# Substitutions in a nanobody against a ComF family protein

The target is a ComF family protein from Collinsella.

Target sequence: MWRAVVEAVFETVSPTRCAGCERPGTLICQNCLNKLALIDPKTCCIHCGAPYGALLCTECDGQLGSLSRVLATAAFDDPLPRIIRAYKDAGERRLAKTCAALLLDTASNAEMAARERYGGILSAADALTFVPATAQAFRRRGFDHMEAIARALSELSGRPVIDALVKHGRTDQRRLGRSERLALHSKRYEVVADLCGAHLLLVDDVITTGATMASTAGALCAAGASRVDGLALARVW

Starting nanobody, numbered sequentially along the chain: QVQLQESGGGLVQAGGSLRLSCAASGNTFGTLTMGWYRQAPGKEREFVAAIRLLLRTSYADSVKGRFTISRDNAKNTVYLQMNSLKPEDTAVYYCASSLGEYWGQGTQVTVSS

Computed backbone of the complex, before any changes:
Amino acid sequence: MWRAVVEAVFETVSPTRCAGCERPGTLICQNCLNKLALIDPKTCCIHCGAPYGALLCTECDGQLGSLSRVLATAAFDDPLPRIIRAYKDAGERRLAKTCAALLLDTASNAEMAARERYGGILSAADALTFVPATAQAFRRRGFDHMEAIARALSELSGRPVIDALVKHGRTDQRRLGRSERLALHSKRYEVVADLCGAHLLLVDDVITTGATMASTAGALCAAGASRVDGLALARVW
Amino acid sequence: QVQLQESGGGLVQAGGSLRLSCAASGNTFGTLTMGWYRQAPGKEREFVAAIRLLLRTSYADSVKGRFTISRDNAKNTVYLQMNSLKPEDTAVYYCASSLGEYWGQGTQVTVSS
């Protein structure tokens, strides 16, 4: 297990360049990992993943909908935006495993270092699910970039993945009036799987306001999930 | 299943040092993050330090600068070097794995004043 995690980041077979700094040798070098602005699971906002305490949580006082807990690897500061962009632009399958290894490391640490806050976030999850790519992004890339990360995380963690959601396109929203756009917004995600009271871990690459995760979690809970936690690589702050 | 075996506890005078070891065997998934908790009599178990495979280690504020956690991945063993020990460090020290499902039996550390 841990060898597969290490290989997903530090692969020695024909690596191109570090996704963070472009030096040859690994998919992500140790120097770039050391530069990540890690979020401390003991002190972050449990509801929105923000890296600073209760003062920052006033912006999520009304909760992010049905999300129970939210955790992110790091603040959205270099080199993390470069790593995420390299994955999305390059279409590199190895970077999907690399991103999944970072998510696994993040969840594993939080369950240890902040057990009372994040215990069970991965280990007690019945399944992983993901925020689907837009239809435009899928057509351009030929695959869903979050699906690839979620399936790689499933391979590394042993948690099954559920492809539970379809995202409706934004093109139709441009033609609609205000009241129609508000109604369509509430139906932005459609659940296409039976959830049977599952505890889900919802993965995404970047949390900005948390609105996407909250909307997704709301749809999952409405379809029968008993709990939805969020896990992402980056939290914008 | 993961099995954890602590060693290295004992009695030491204030200002002294001890090195704890924790050998892990079994399923390596549960050992991606390993660390130490401690529990003094009448107190809740508290986090001490954690070491990760990929990202930077973490420490409780009360031990930063005095304790150092390290890992030998080939032996699947984690070490806690405890320096400048204080009577307040007296506790049973438990090795733990990331999933919280696996604990060692604990090793007593006693720091005399």

All structures and binding effects described here come from computation, not experiment.

## L55V + S97I

The predicted effect of L55V + S97I is strongly negative. In the starting nanobody, Leu55 of CDR2 lies against target Leu33, Leu38 and Asp105, while Ser97 of CDR3 only grazes target Met112. The variant cannot be placed reliably. Shortening the leucine may spoil a hydrophobic fit, though either substitution could be responsible. The starting design remains the running best.

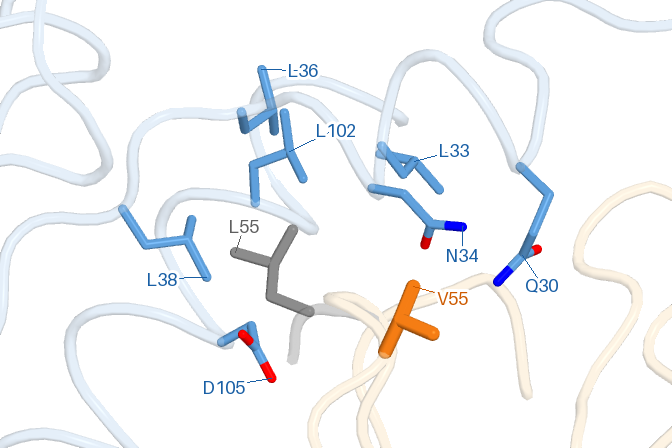
L55V, with the old side chain gray, the new one orange, and target residues including Leu33, Leu38 and Asp105 blue. Here and below, any dashes link polar atoms that lie close in one sampled model; the text goes by what most predictions agree on, which may be fewer bonds.

## L54D + G100D

L54D + G100D also has a large negative predicted effect. Binder Leu54 in CDR2 contacts target Val5, Val9, Phe10 and Ala101, and its backbone hydrogen-bonds to target Asp105. Aspartate makes only glancing contacts, the pose shifts, and neighbouring binder Leu55 loses its packing. A carboxylate probably suits this hydrophobic, partly acidic patch poorly. Binder position 100, in CDR3, has no steady contact before or after.

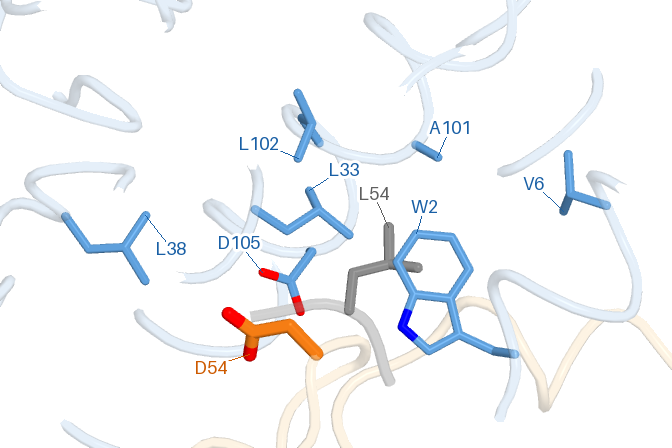
L54D among target residues including Trp2, Leu33, Leu38 and Asp105.

## R56P + S58N

With R56P + S58N in CDR2, the predicted effect is positive, and this design becomes the running best. Binder Arg56 hydrogen-bonds to the target backbone at Asn34 and Leu36; proline gives that up and merely brushes target Asn34 and Leu38. Binder position 58 touches target Asn109 lightly as either residue. The gain appears at binder Leu55, whose backbone now hydrogen-bonds to target Asp105. Proline may hold the loop in a suitable shape, but its contribution cannot be separated from the asparagine's.

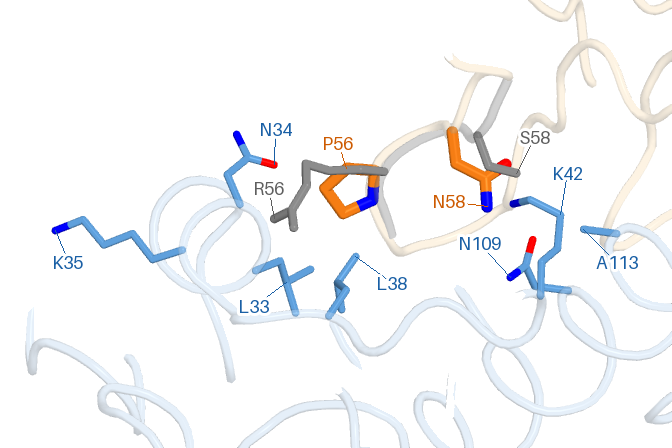
R56P + S58N near target Asn34, Leu38, Asn109 and Ala113.

## T33S + L53W

T33S + L53W is neutral in its predicted effect and is not kept. In CDR1, binder Ser33 loses the threonine's contact with target Met112, but meets target Asn109 and adds a backbone hydrogen bond to target Ser108. In CDR2, binder Trp53 trades target Trp2 for Ala101, Leu104 and Leu156, retaining the backbone bond to target Asp105. The ring is accommodated, but the new contacts bring no net benefit.

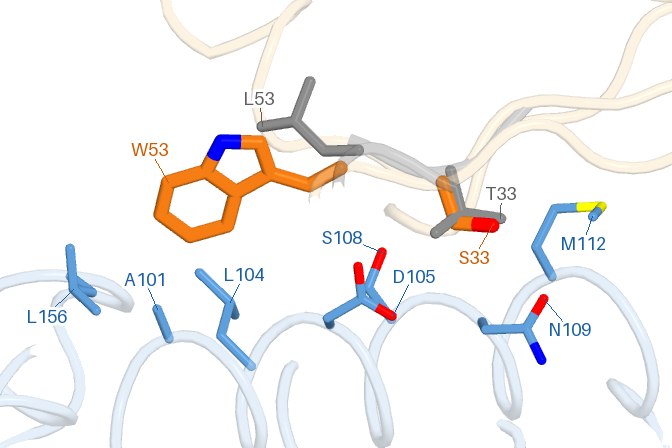
T33S + L53W with target Ala101, Leu104, Ser108, Asn109 and Leu156.

## L99P

The single substitution L99P has a positive predicted effect and joins the running best. Binder Leu99 in CDR3 scarcely reaches target Ser123, whereas proline rests on target Leu104 and Leu122. Its neighbours engage too: binder Ser98 hydrogen-bonds to target Glu111 and contacts Met112, and the backbone of binder Gly100 bonds to target Ser123. The compact ring likely supplies hydrophobic contact while shaping the loop to this surface.

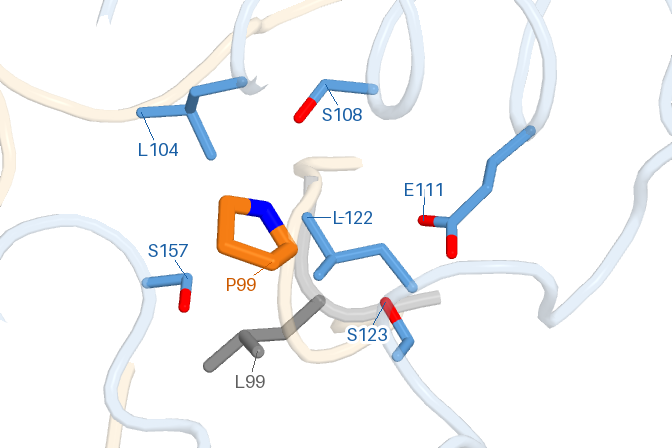
L99P, with the old binder laid onto the new pose, near target Leu104, Leu122 and Ser123.

## S98F + G100D

For S98F + G100D the predicted effect is neutral, so the running best stands. Binder Phe98 keeps the serine's contacts with target Ser108 and Met112, and replaces its hydrogen bond to target Glu111 with packing. Binder Asp100 loses the backbone bond to target Ser123 and skims target Ser157 and Arg159. Added packing, including binder Ala50 against target Met112, may offset the lost bonds.

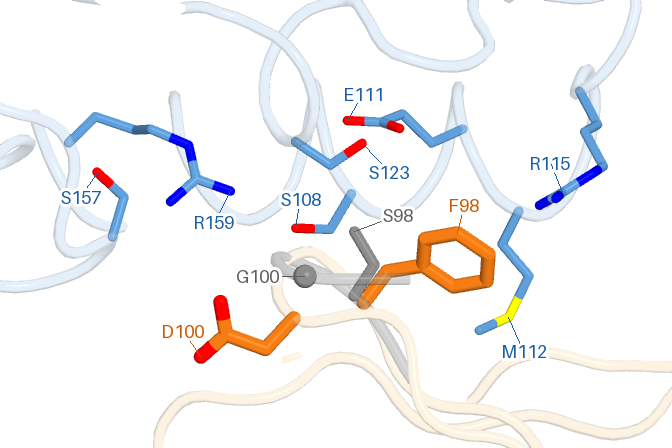
S98F + G100D beside target Glu111, Met112, Ser123 and Arg159.

## L54W

On its own, L54W has a negative predicted effect. In the running best, binder Leu54 sits against target Ala101 and Leu102. Tryptophan keeps those contacts, adds target Leu33 and Thr98, and makes a backbone hydrogen bond to target Gln30. However, binder positions 54 and 55 both lose their backbone bonds to target Asp105. The bulky indole seems to pull the loop away from that carboxylate, at a cost the extra contact does not repay.

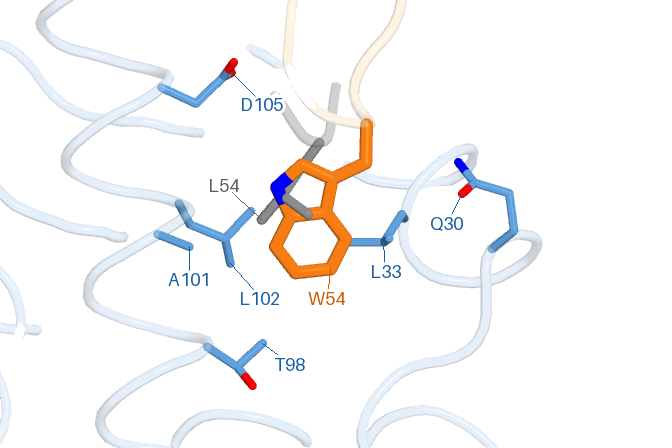
L54W with target Gln30, Leu33, Thr98, Ala101, Leu102 and Asp105.

## L54R + L55F

A strongly negative predicted effect follows from L54R + L55F. Binder Arg54 only brushes target Leu33 and Asp105, and binder Phe55 keeps target Leu38 and Asp105 but loses Leu33 and Leu102. Neither retains its backbone bond to target Asp105. Farther away, the salt bridge from binder Glu101 to target Arg115 goes too. A long charged chain beside a rigid ring probably fits badly where the leucines sit, though their shares of the loss are unknown.

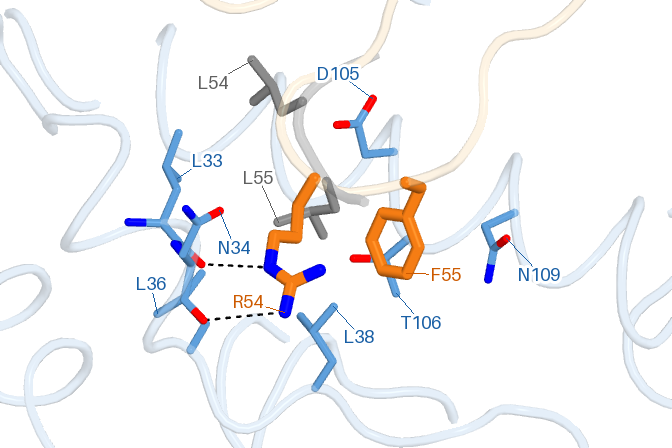
L54R + L55F near target Leu33, Leu38 and Asp105.

## L54V + P99N

The predicted effect of L54V + P99N is negative. The pose shifts, and binder Val54 meets target Val9 and Phe10 instead of Ala101 and Leu102, although its backbone still bonds to target Asp105. Binder Asn99 loses the proline's contacts with target Leu104 and Leu122, which binder Phe29 takes up, and binder Ser98 lets go of target Glu111 and Met112. This resembles an undoing of L99P, but the shorter valine may also contribute.

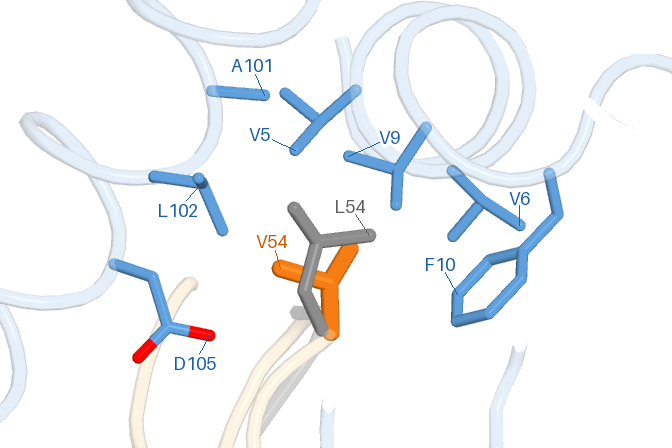
L54V among target Val9, Phe10, Ala101, Leu102 and Asp105.

## P56L + G100D

P56L + G100D gives a sharply negative predicted effect. Binder Leu56, like the proline, hardly meets the target. Binder Asp100 exchanges the backbone bond to target Ser123 for a salt bridge with target Arg159, and binder Ser98 loses its bond to target Glu111. These contacts do not explain so large a drop. Since G100D is tolerated alongside S98F, losing proline's restraint on CDR2 is a plausible cause.

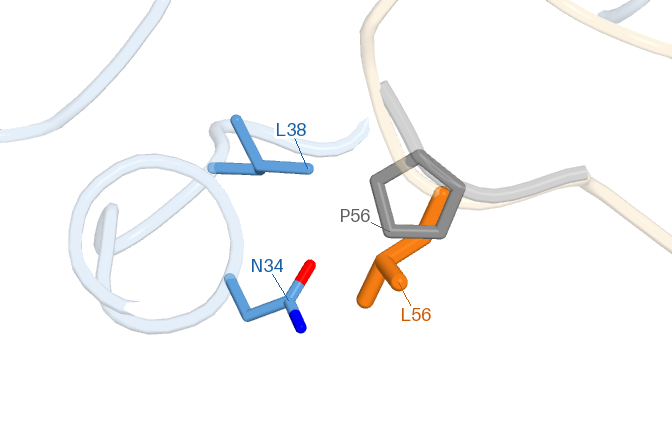
P56L beside target Asn34 and Leu38.

## L54M + A96Y

With L54M + A96Y the predicted effect is negligible, and neither is carried forward. Binder Met54 preserves the leucine's contacts with target Ala101 and Leu102 and the backbone bond to target Asp105, and adds target Leu33. Being flexible and hydrophobic, it seems a fair substitute. In CDR3, binder Tyr96 presses on target Met112 more fully than alanine does, while binder Ser98 loses that contact.

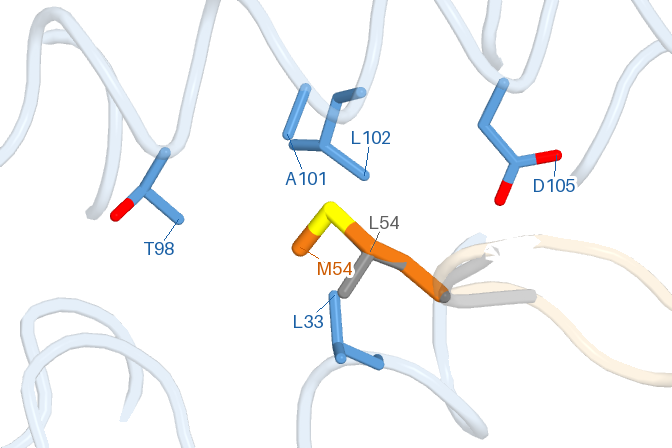
L54M with target Leu33, Ala101, Leu102 and Asp105.

## L53I + S98R

L53I + S98R likewise has a neutral predicted effect, leaving the running best unchanged. Binder Ile53 behaves much like leucine, touching target Leu104 and bonding through its backbone to target Asp105. Binder Arg98 forms a salt bridge with target Glu111 but also approaches target Arg115. That repulsion, with lost CDR3 contacts at target Leu122 and Ser123, may cancel the attraction.

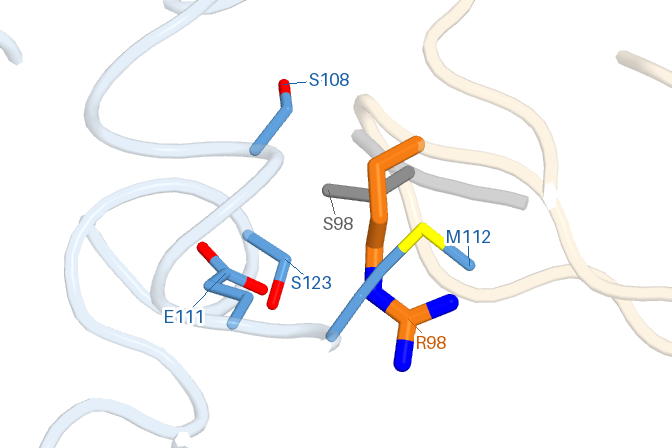
S98R near target Ser108, Glu111, Met112 and Ser123.

## R52K + S97Y

The predicted effect of R52K + S97Y is about nil, and the pair is not retained. Binder Lys52 in CDR2 still lies along target Asp105 and Asn109, but lacks the arginine's salt bridge to that aspartate, suggesting the bridge is dispensable. Binder Tyr97, despite its size, only grazes target Met112, just as serine does.

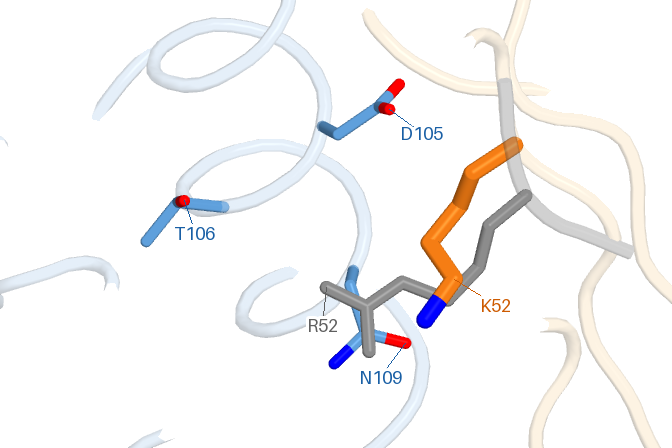
R52K beside target Asp105, Thr106 and Asn109.

## T33V + R52F

T33V + R52F has a positive predicted effect, and both substitutions enter the running best. Binder Val33 keeps the threonine's contacts with target Ser108 and Met112, while binder Phe52 covers target Asp105 and Asn109 without a salt bridge. Binder Leu53 gains target Ala101, and binder Leu54 gains target Leu33 and Thr98, although binder Ser98 loses packing and its bond to target Glu111. Burying less polar side chains may cost less in desolvation, but neither substitution can be credited alone.

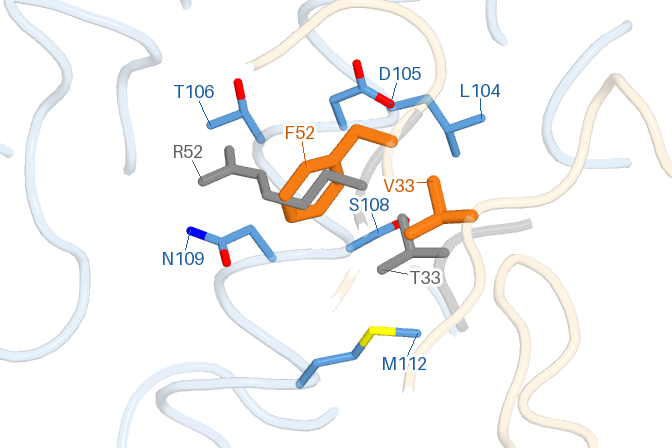
T33V + R52F with target Asp105, Ser108, Asn109 and Met112.

## T31I + L55K

For T31I + L55K, the predicted effect is strongly negative. In the running best, binder Thr31 of CDR1 touches target Leu156, and binder Leu55 nestles against target Thr73, Leu102 and Asp105. The variant yields no dependable pose, so its contacts cannot be read. Lysine may be unable to replace leucine's hydrophobic fit even with an aspartate nearby, though T31I could share the blame.

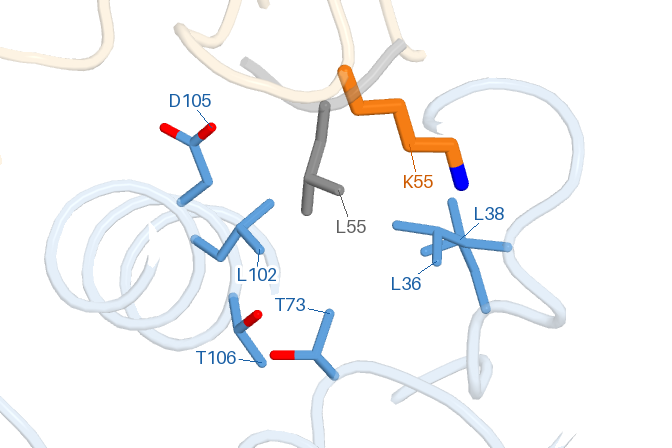
L55K, with the variant laid onto the earlier design's pose, near target Thr73, Leu102 and Asp105.

## R56P + S58N + L99P + T33V + R52F

The best design overall carries these substitutions. Their combined predicted effect relative to the start is strongly positive, and the interface is modelled with confidence.

Final sequence: QVQLQESGGGLVQAGGSLRLSCAASGNTFGTLVMGWYRQAPGKEREFVAAIFLLLPTNYADSVKGRFTISRDNAKNTVYLQMNSLKPEDTAVYYCASSPGEYWGQGTQVTVSS

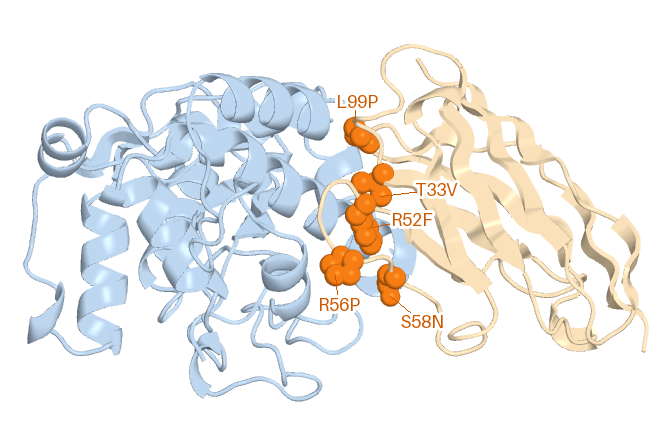
The whole final complex, with the target pale blue, the binder pale orange, and side chains that differ from the start as orange spheres.

## What this target wants from a binder

The predictions favor a hydrophobic CDR2 whose backbone at binder positions 53 to 55 hydrogen-bonds to target Asp105, while the side chains cover target Leu33, Ala101, Leu102 and Leu104. Binder position 53 accepts leucine, isoleucine or tryptophan. Position 54 suits leucine or methionine; tryptophan is unfavorable, as are the paired designs containing aspartate, arginine or valine there. Binder Leu55 is best kept, since every design replacing it fares far worse, albeit always with a second substitution.

Proline is favored at binder position 99, against target Leu104, and probably at 56, alongside binder Asn58. Binder Val33 and Phe52 together suit the target helix from Asp105 to Met112, and the binder's framework aromatics Tyr37 and Phe47, never varied, also rest on target Met112.

Designs adding salt bridges from binder positions 98 or 100 show no predicted gain, nor do those with aromatics at 96 to 98. Above all, the predictions favor avoiding charge or extra bulk at binder positions 54 and 55, and keeping their backbone close to target Asp105.